The binder covered a surface of the BFN domain-containing protein from Planctomycetia made up of an exposed strand, its adjoining loops and the helices on either side. The 68-residue minibinder paired its second strand with that strand and laid its helix alongside.

Target: MGQVATAEPAIGFYTVEESEFTGWTGGLLILNAGGRPLEFQCTLPVRPTRAHEILYGAGLRDYLIGDAIGALLLSRCRHSPLLVCCDQIEALQLDGTTAYPLGLVCEAAESDEGPITDEMLPGYESLQIAGSDVRILSHRVEQLLPSLERLRNLPDVFEPFSRIREAIGEAQKQVARARAAGAA

Starting binder: MSKIYIVRIKKSLFDDLEDANEDLKKGIIKKYIKLVLKGDNNELDSENISSISFKFVDDDEEEEEEEE

In silico complex, binder last:
Amino acid sequence: MGQVATAEPAIGFYTVEESEFTGWTGGLLILNAGGRPLEFQCTLPVRPTRAHEILYGAGLRDYLIGDAIGALLLSRCRHSPLLVCCDQIEALQLDGTTAYPLGLVCEAAESDEGPITDEMLPGYESLQIAGSDVRILSHRVEQLLPSLERLRNLPDVFEPFSRIREAIGEAQKQVARARAAGAA
Amino acid sequence: MSKIYIVRIKKSLFDDLEDANEDLKKGIIKKYIKLVLKGDNNELDSENISSISFKFVDDDEEEEEEEE
Repeated sequence: MGQVATAEPAIGFYTVEESEFTGWTGGLLILNAGGRPLEFQCTLPVRPTRAHEILYGAGLRDYLIGDAIGALLLSRCRHSPLLVCCDQIEALQLDGTTAYPLGLVCEAAESDEGPITDEMLPGYESLQIAGSDVRILSHRVEQLLPSLERLRNLPDVFEPFSRIREAIGEAQKQVARARAAGAA
Repeated sequence: MSKIYIVRIKKSLFDDLEDANEDLKKGIIKKYIKLVLKGDNNELDSENISSISFKFVDDDEEEEEEEE
């Protein structure tokens, strides 16, 4: 009797969308190796208190994107992605606190950061995944090579971020409009 | 209070990637707006984060479950 196939290979995409009217919303999309959705999670709006804003200061993005939103969504993930891609540098800190390697998709990140340089990411190496430059911790690279072969048919690693941001962004706008109308 | 809202979507409702992606986007928009306007975001700090989980399931798992 041959072995039953286990979980299909999966890849994750994590991003956080901020709205000054509704707050911070994180999204985690899990795709199979062919790019079809397996799971999506998103938070309801997260608003740091005034005290959090003062206490964390410049570190607020690290706290929200990493310690609060990212850690929660990854802890609730029902799949075991081989890699979680992100488009925000602050999300890279999740590597080491979760079971999953994190990879920064440079072209997705560059709208906020400008070109991603080696000096910004010491200890990271560049790998090509679906034709895109993805920065991954150097010590993760050897273990990821078999995983990347299993993901060789993945269509791309850009469009999933746009899908998440478009959906969340539109939802936030509609909430803001509805709240403004109700407050009248 | 932190809650997890589960939405199950049958795979058989769409056969190609574009249909699956559009259905996912519509589901996110609808569910997010509904819960936020209902007031499920009243405890909106990092310690009480509620979430919505959309799961794509085979046809023999036909029930949609929502937690309140």

All structures and binding effects here were computed, so however plausible, they remain predictions. Swaps always name binder residues.

Step 1, L17A+N21Y, changed two helix residues: L17 touched target R36, and N21 hydrogen-bonded to target R163. The modelled interaction got stronger, and this became the working design. A17 still met R36, while Y21 lay against target L29, P37 and R163, and binder E18 gained a salt bridge to R163. The ring probably covered this partly nonpolar patch better, though neither swap was tested alone.

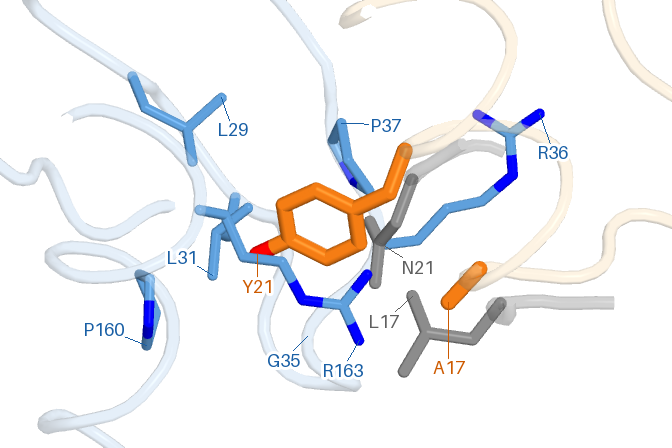
N21Y+L17A near target L29, R36, P37 and R163, with old side chains gray, new ones orange and target residues blue. Each close-up shows one of several predicted models, with close polar atoms joined by dashes; a bond that most other predictions lack is treated as absent in the text.

Step 2 tried D15K+S50N+K55L. Loop residue D15 had a salt bridge to target R36, S50 a backbone bond to target L44, and strand residue K55 sat by the like-charged target R78. Predicted binding hardly moved. K15 only grazed R36, N50 kept the backbone bond, and L55 touched target E39 and R78. A lost attraction and a relieved repulsion may have cancelled.

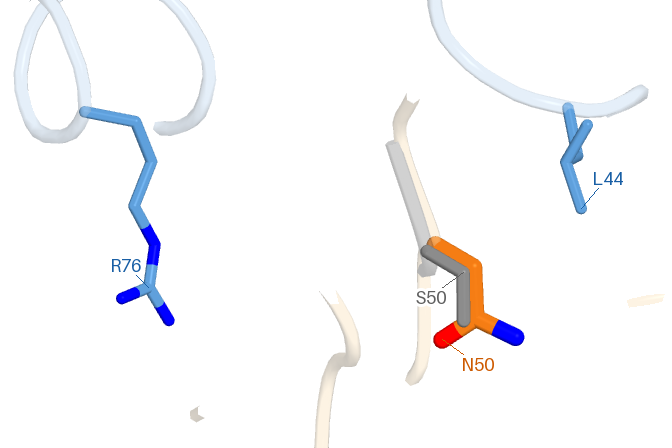
S50N beside target L44 and R76.

In step 3, I28V+Y32W+N42E, helix residue I28 had touched target F40 and A167, Y32 had hydrogen-bonded to target T25, and N42 had brushed target R47. Affinity was expected to stay similar. V28 kept its partners, E42 had no lasting contact, and W32 occupied the same site but bonded to the backbone of target T43, suggesting room for either polar aromatic.

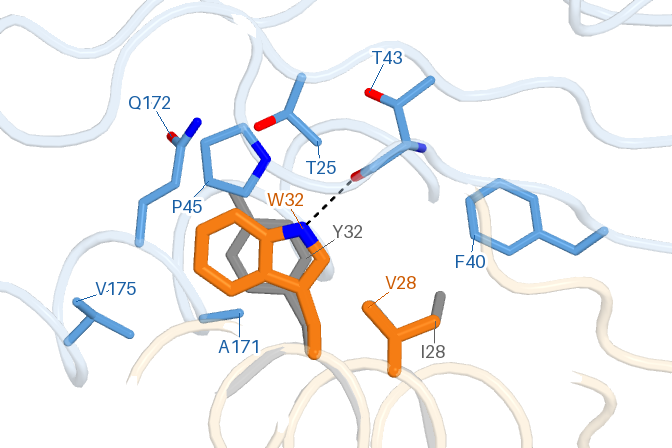
Y32W+I28V among target T25, F40, T43 and V175.

Step 4, Y21N+I28V+K55D, altered the residues facing target P37, F40 and R78, respectively. It was predicted to impair binding severely. D55 formed a salt bridge with R78 but approached the acidic target E39. N21 lost target L29, V28 lost steady contact, and the bridge from binder E18 disappeared. Shrinking both helix residues may have loosened that face.

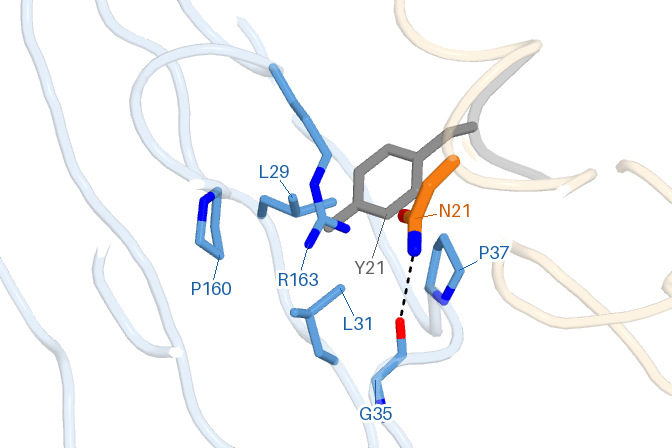
Y21N near target L29, P37 and R163.

Step 5 was D15E+I52Y. D15 paired with target R36, while strand residue I52 shared a backbone bond with target C42 and touched target L44. The modelled interaction became much weaker. E15 scarcely reached R36, whereas Y52 kept the same partners. The lost salt bridge or the ring's bulk could have mattered, but step 2 had tolerated losing that bridge, and the contacts left the large drop unexplained.

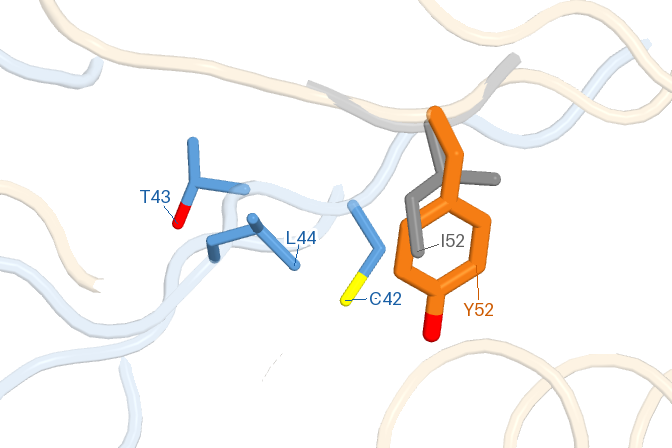
I52Y against target C42, T43 and L44.

Step 6 combined Y21L+V36F+F54D. Y21 lay on target P37, helix residue V36 on target P45 and V175, and strand residue F54 on target F40. Expected affinity fell sharply, and the binder could not be placed reliably. Putting a charge against F40 was a plausible cause, as were crowding at 36 and losing the ring at 21.

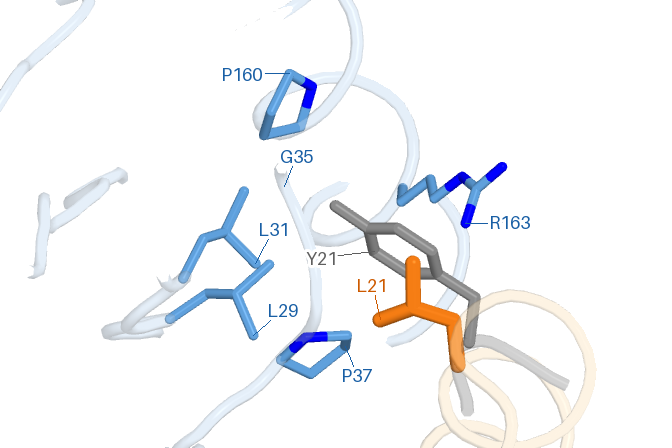
Y21L near target L29, P37 and R163.

In step 7, A17L+N41Y, A17 had touched target R36, and loop residue N41 had no steady partner. The prediction was essentially unchanged. L17 met R36 and Y41 reached target L44. That leucine could return without apparent cost pointed to Y21 as the likelier source of the gain in step 1.

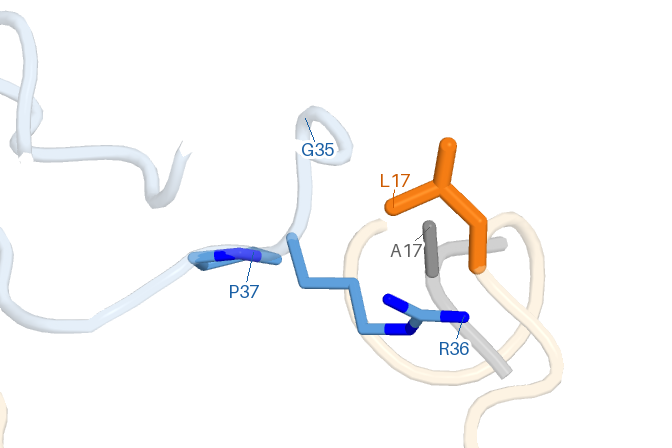
A17L beside target G35, R36 and P37.

Step 8, I4M+V36A, replaced a first-strand contact with target R76 and the helix contact with target P45 and V175. The modelled interaction held level. Both new residues kept those partners, and the A36 backbone bonded to target R179, so valine's full bulk seemed unnecessary.

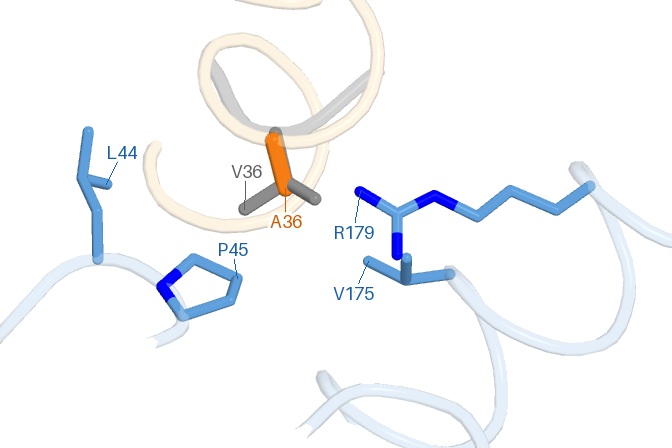
V36A among target P45, V175 and R179.

Step 9 made A17H+F56V, where A17 adjoined target R36 and strand residue F56 rested on target P37 and L38. The pair was expected to reduce affinity greatly, and no dependable bound arrangement emerged. Valine may have been too short to cover that patch, or histidine may have suited the arginine poorly.

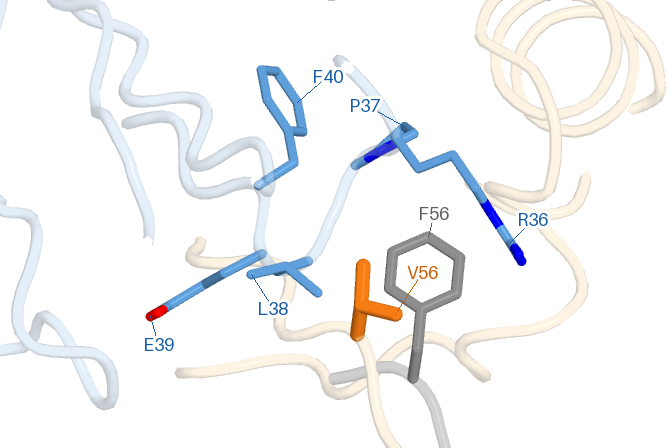
F56V near target P37, L38 and F40.

In step 10, K25F+E43A, helix residue K25 had a salt bridge to target E166, and loop residue E43 touched target T49. Binding was predicted to be about the same. F25 leaned on target A167 and E170, and A43 on target R47, so new packing perhaps offset the lost charge pair.

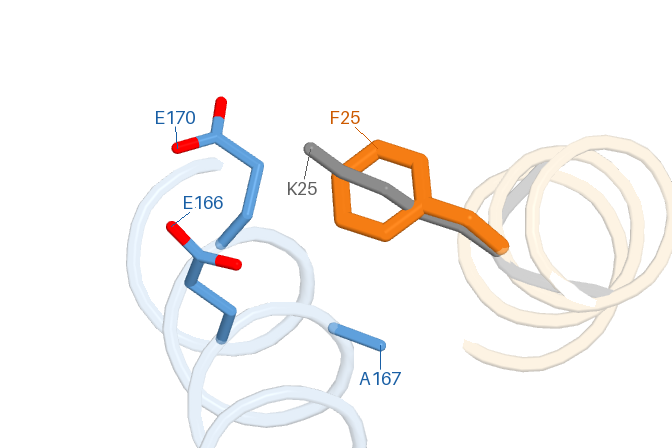
K25F beside target E166, A167 and E170.

Step 11 changed the loop after the helix with N41Q+N42S+L44F. N41 lacked a stable contact, N42 skimmed target R47, and binder L44 touched target V46, P48, H52, Y63 and L64. The swaps were predicted to improve binding and were carried into the working design. F44 extended to target Y56 and L60, S42 hydrogen-bonded to the backbone of target L44 and P45, and Q41 made only glancing contact. The ring probably filled the aromatic, nonpolar pocket more fully while serine anchored the loop, but their shares were not separated.

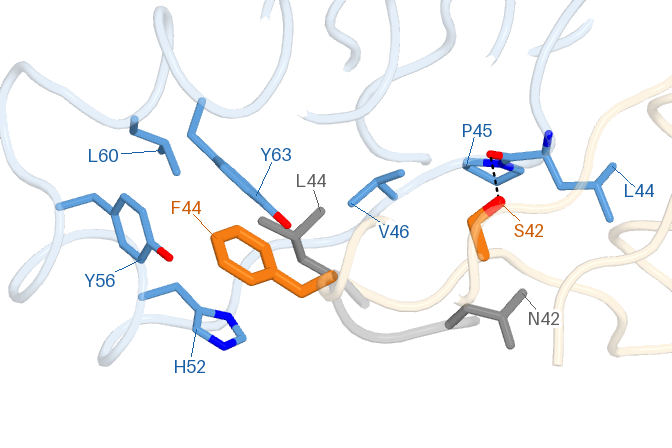
L44F+N42S among target L44, P45, H52, Y56, L60 and Y63.

Step 12, Y21N+F44L, exchanged the ring on target L29, P37 and R163 and the ring by target Y56 and L60. The modelled interaction got far weaker. N21 retained only R163, and binder L44 left the pocket for target L44, P45 and R47. Since binder Q41 and S42 remained, one or both rings evidently mattered.

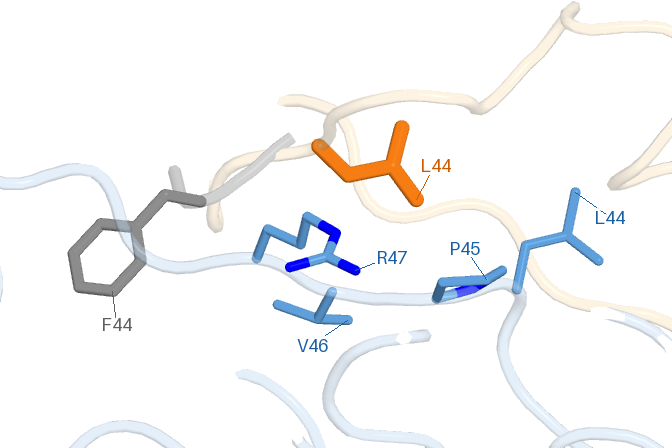
F44L near target L44, P45 and R47, with the old binder laid onto the new pose.

Step 13 introduced Y21N+Y32F+S46K. Y21 covered target P37, Y32 hydrogen-bonded to target T25, and loop residue S46 touched target A68 and bonded through its backbone to target Y63. A large loss of affinity was predicted, with no trustworthy placement. Y21N had accompanied large losses before, but the missing hydroxyl at 32 or the long lysine could also have contributed.

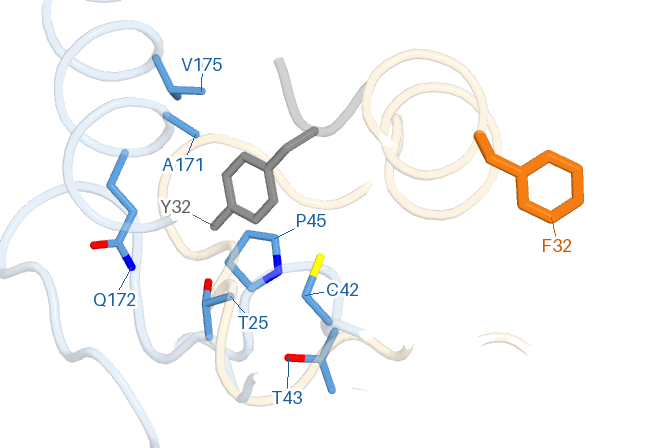
Y32F near target T25, P45 and V175, with the variant laid onto the earlier design's pose.

Step 14, A17G+S46D, changed the small residues next to target R36 and A68, respectively. Computed binding was much poorer. G17 almost lost R36, and D46 bonded to target H52 instead of Y63, leaving A68. Glycine may have destabilized the helix, and aspartate may have pulled the loop out of position.

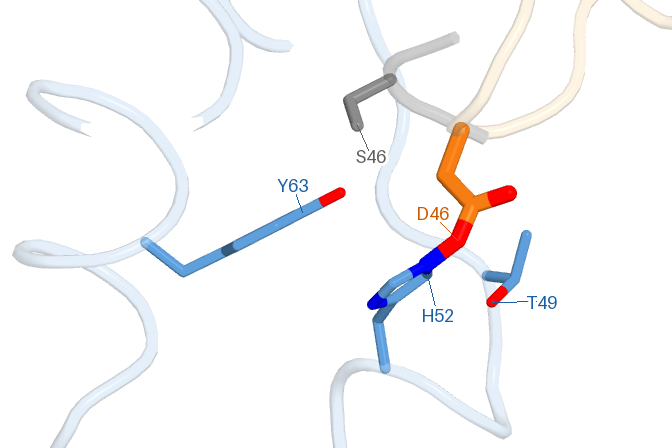
S46D near target T49, H52 and Y63, with the old binder laid onto the new pose.

In step 15, E18D+F54Y+K55Q, E18 had bridged to target R163, F54 had rested on target F40, and K55 had neighboured target R78. The set was predicted to impair binding heavily, leaving the binder's position uncertain. Aspartate might have fallen short of R163, or the added hydroxyl might have fitted badly beside F40.

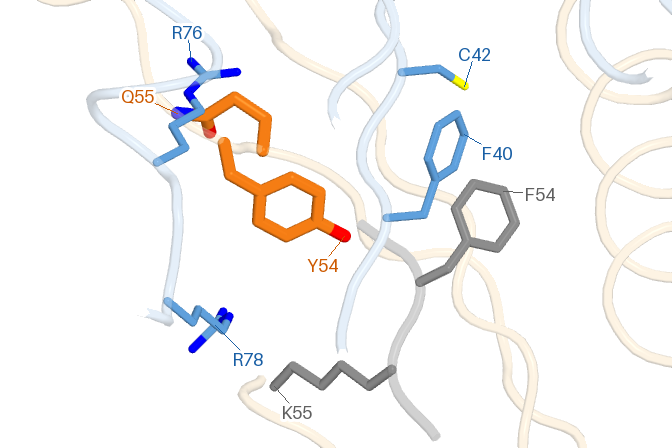
F54Y+K55Q near target F40, C42 and R78, with the variant laid onto the earlier design's pose.

Step 16, I29V+S50N, involved a helix contact with target E170 and A171 and the backbone pairing with target L44. Expected affinity showed no real change. Both sets of contacts survived, probably because valine preserved the branched nonpolar surface and the pairing depended little on the side chain.

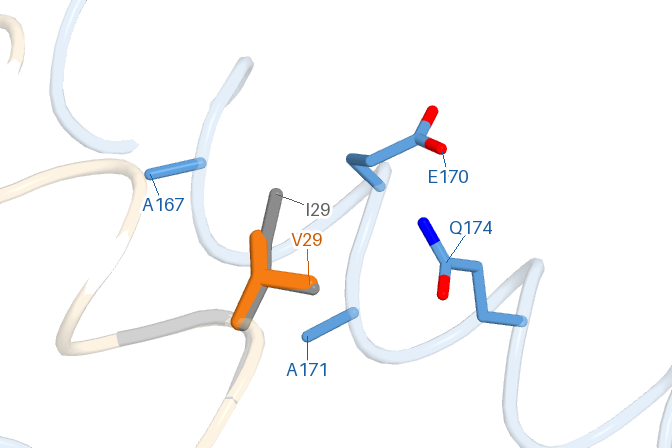
I29V beside target E170, A171 and Q174.

Step 17 tested I29R+L37R+S42I. I29 lay on target E170 and A171, L37 on target V175 and A178, and S42 bonded to the target backbone. The modelled interaction weakened drastically, and no reliable complex formed. Arginines probably suited this largely nonpolar helix face poorly, and isoleucine lacked serine's hydroxyl, but no single cause was isolated.

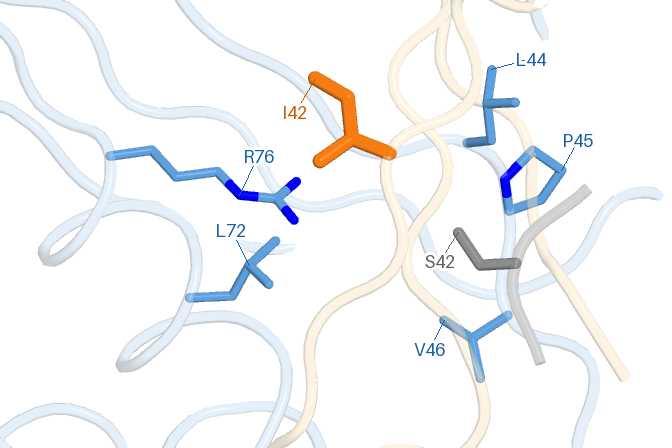
S42I near target L44, P45 and V46, with the variant laid onto the earlier design's pose.

The best design overall was the working design from step 11, carrying L17A+N21Y+N41Q+N42S+L44F, which together were expected to enhance affinity over the start.

Final binder: MSKIYIVRIKKSLFDDAEDAYEDLKKGIIKKYIKLVLKGDQSEFDSENISSISFKFVDDDEEEEEEEE

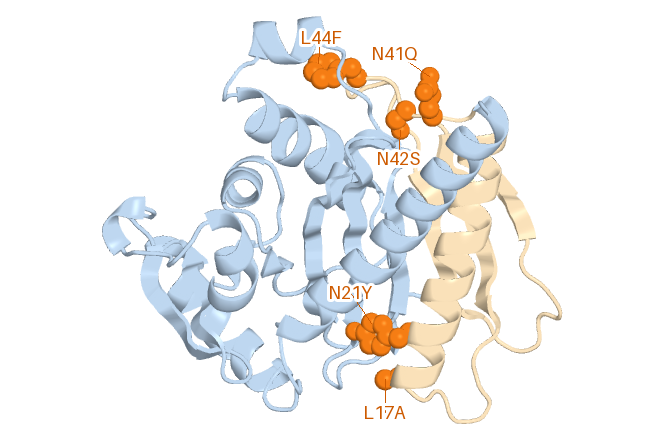
The whole final complex, with the target pale blue, the binder pale orange and side chains that differ from the start as orange spheres.

The predictions favored a binder with aromatic rings on two separate patches: tyrosine at 21 against target L29, P37 and R163, and phenylalanine at 44 in the pocket lined by target H52, Y56, L60 and Y63. Binder positions 50, 52 and 54 paired with the target strand through their backbones, with nonpolar I52, F54 and F56 covering it. The binder helix presented nonpolar residues at 28, 29, 33, 36 and 37, a hydrogen-bonding aromatic at 32, and E18 toward target R163. Small serines suited loop positions 42 and 46, while positions 4, 25, 41 and 50 appeared tolerant.

The predictions argued against removing the rings at 21, 44 or 56, putting tyrosine at 52 or polar groups at 54, charging 29, 37 or 46, and placing glycine at 17. Each of these warnings came from combined swaps, so each remains an inference.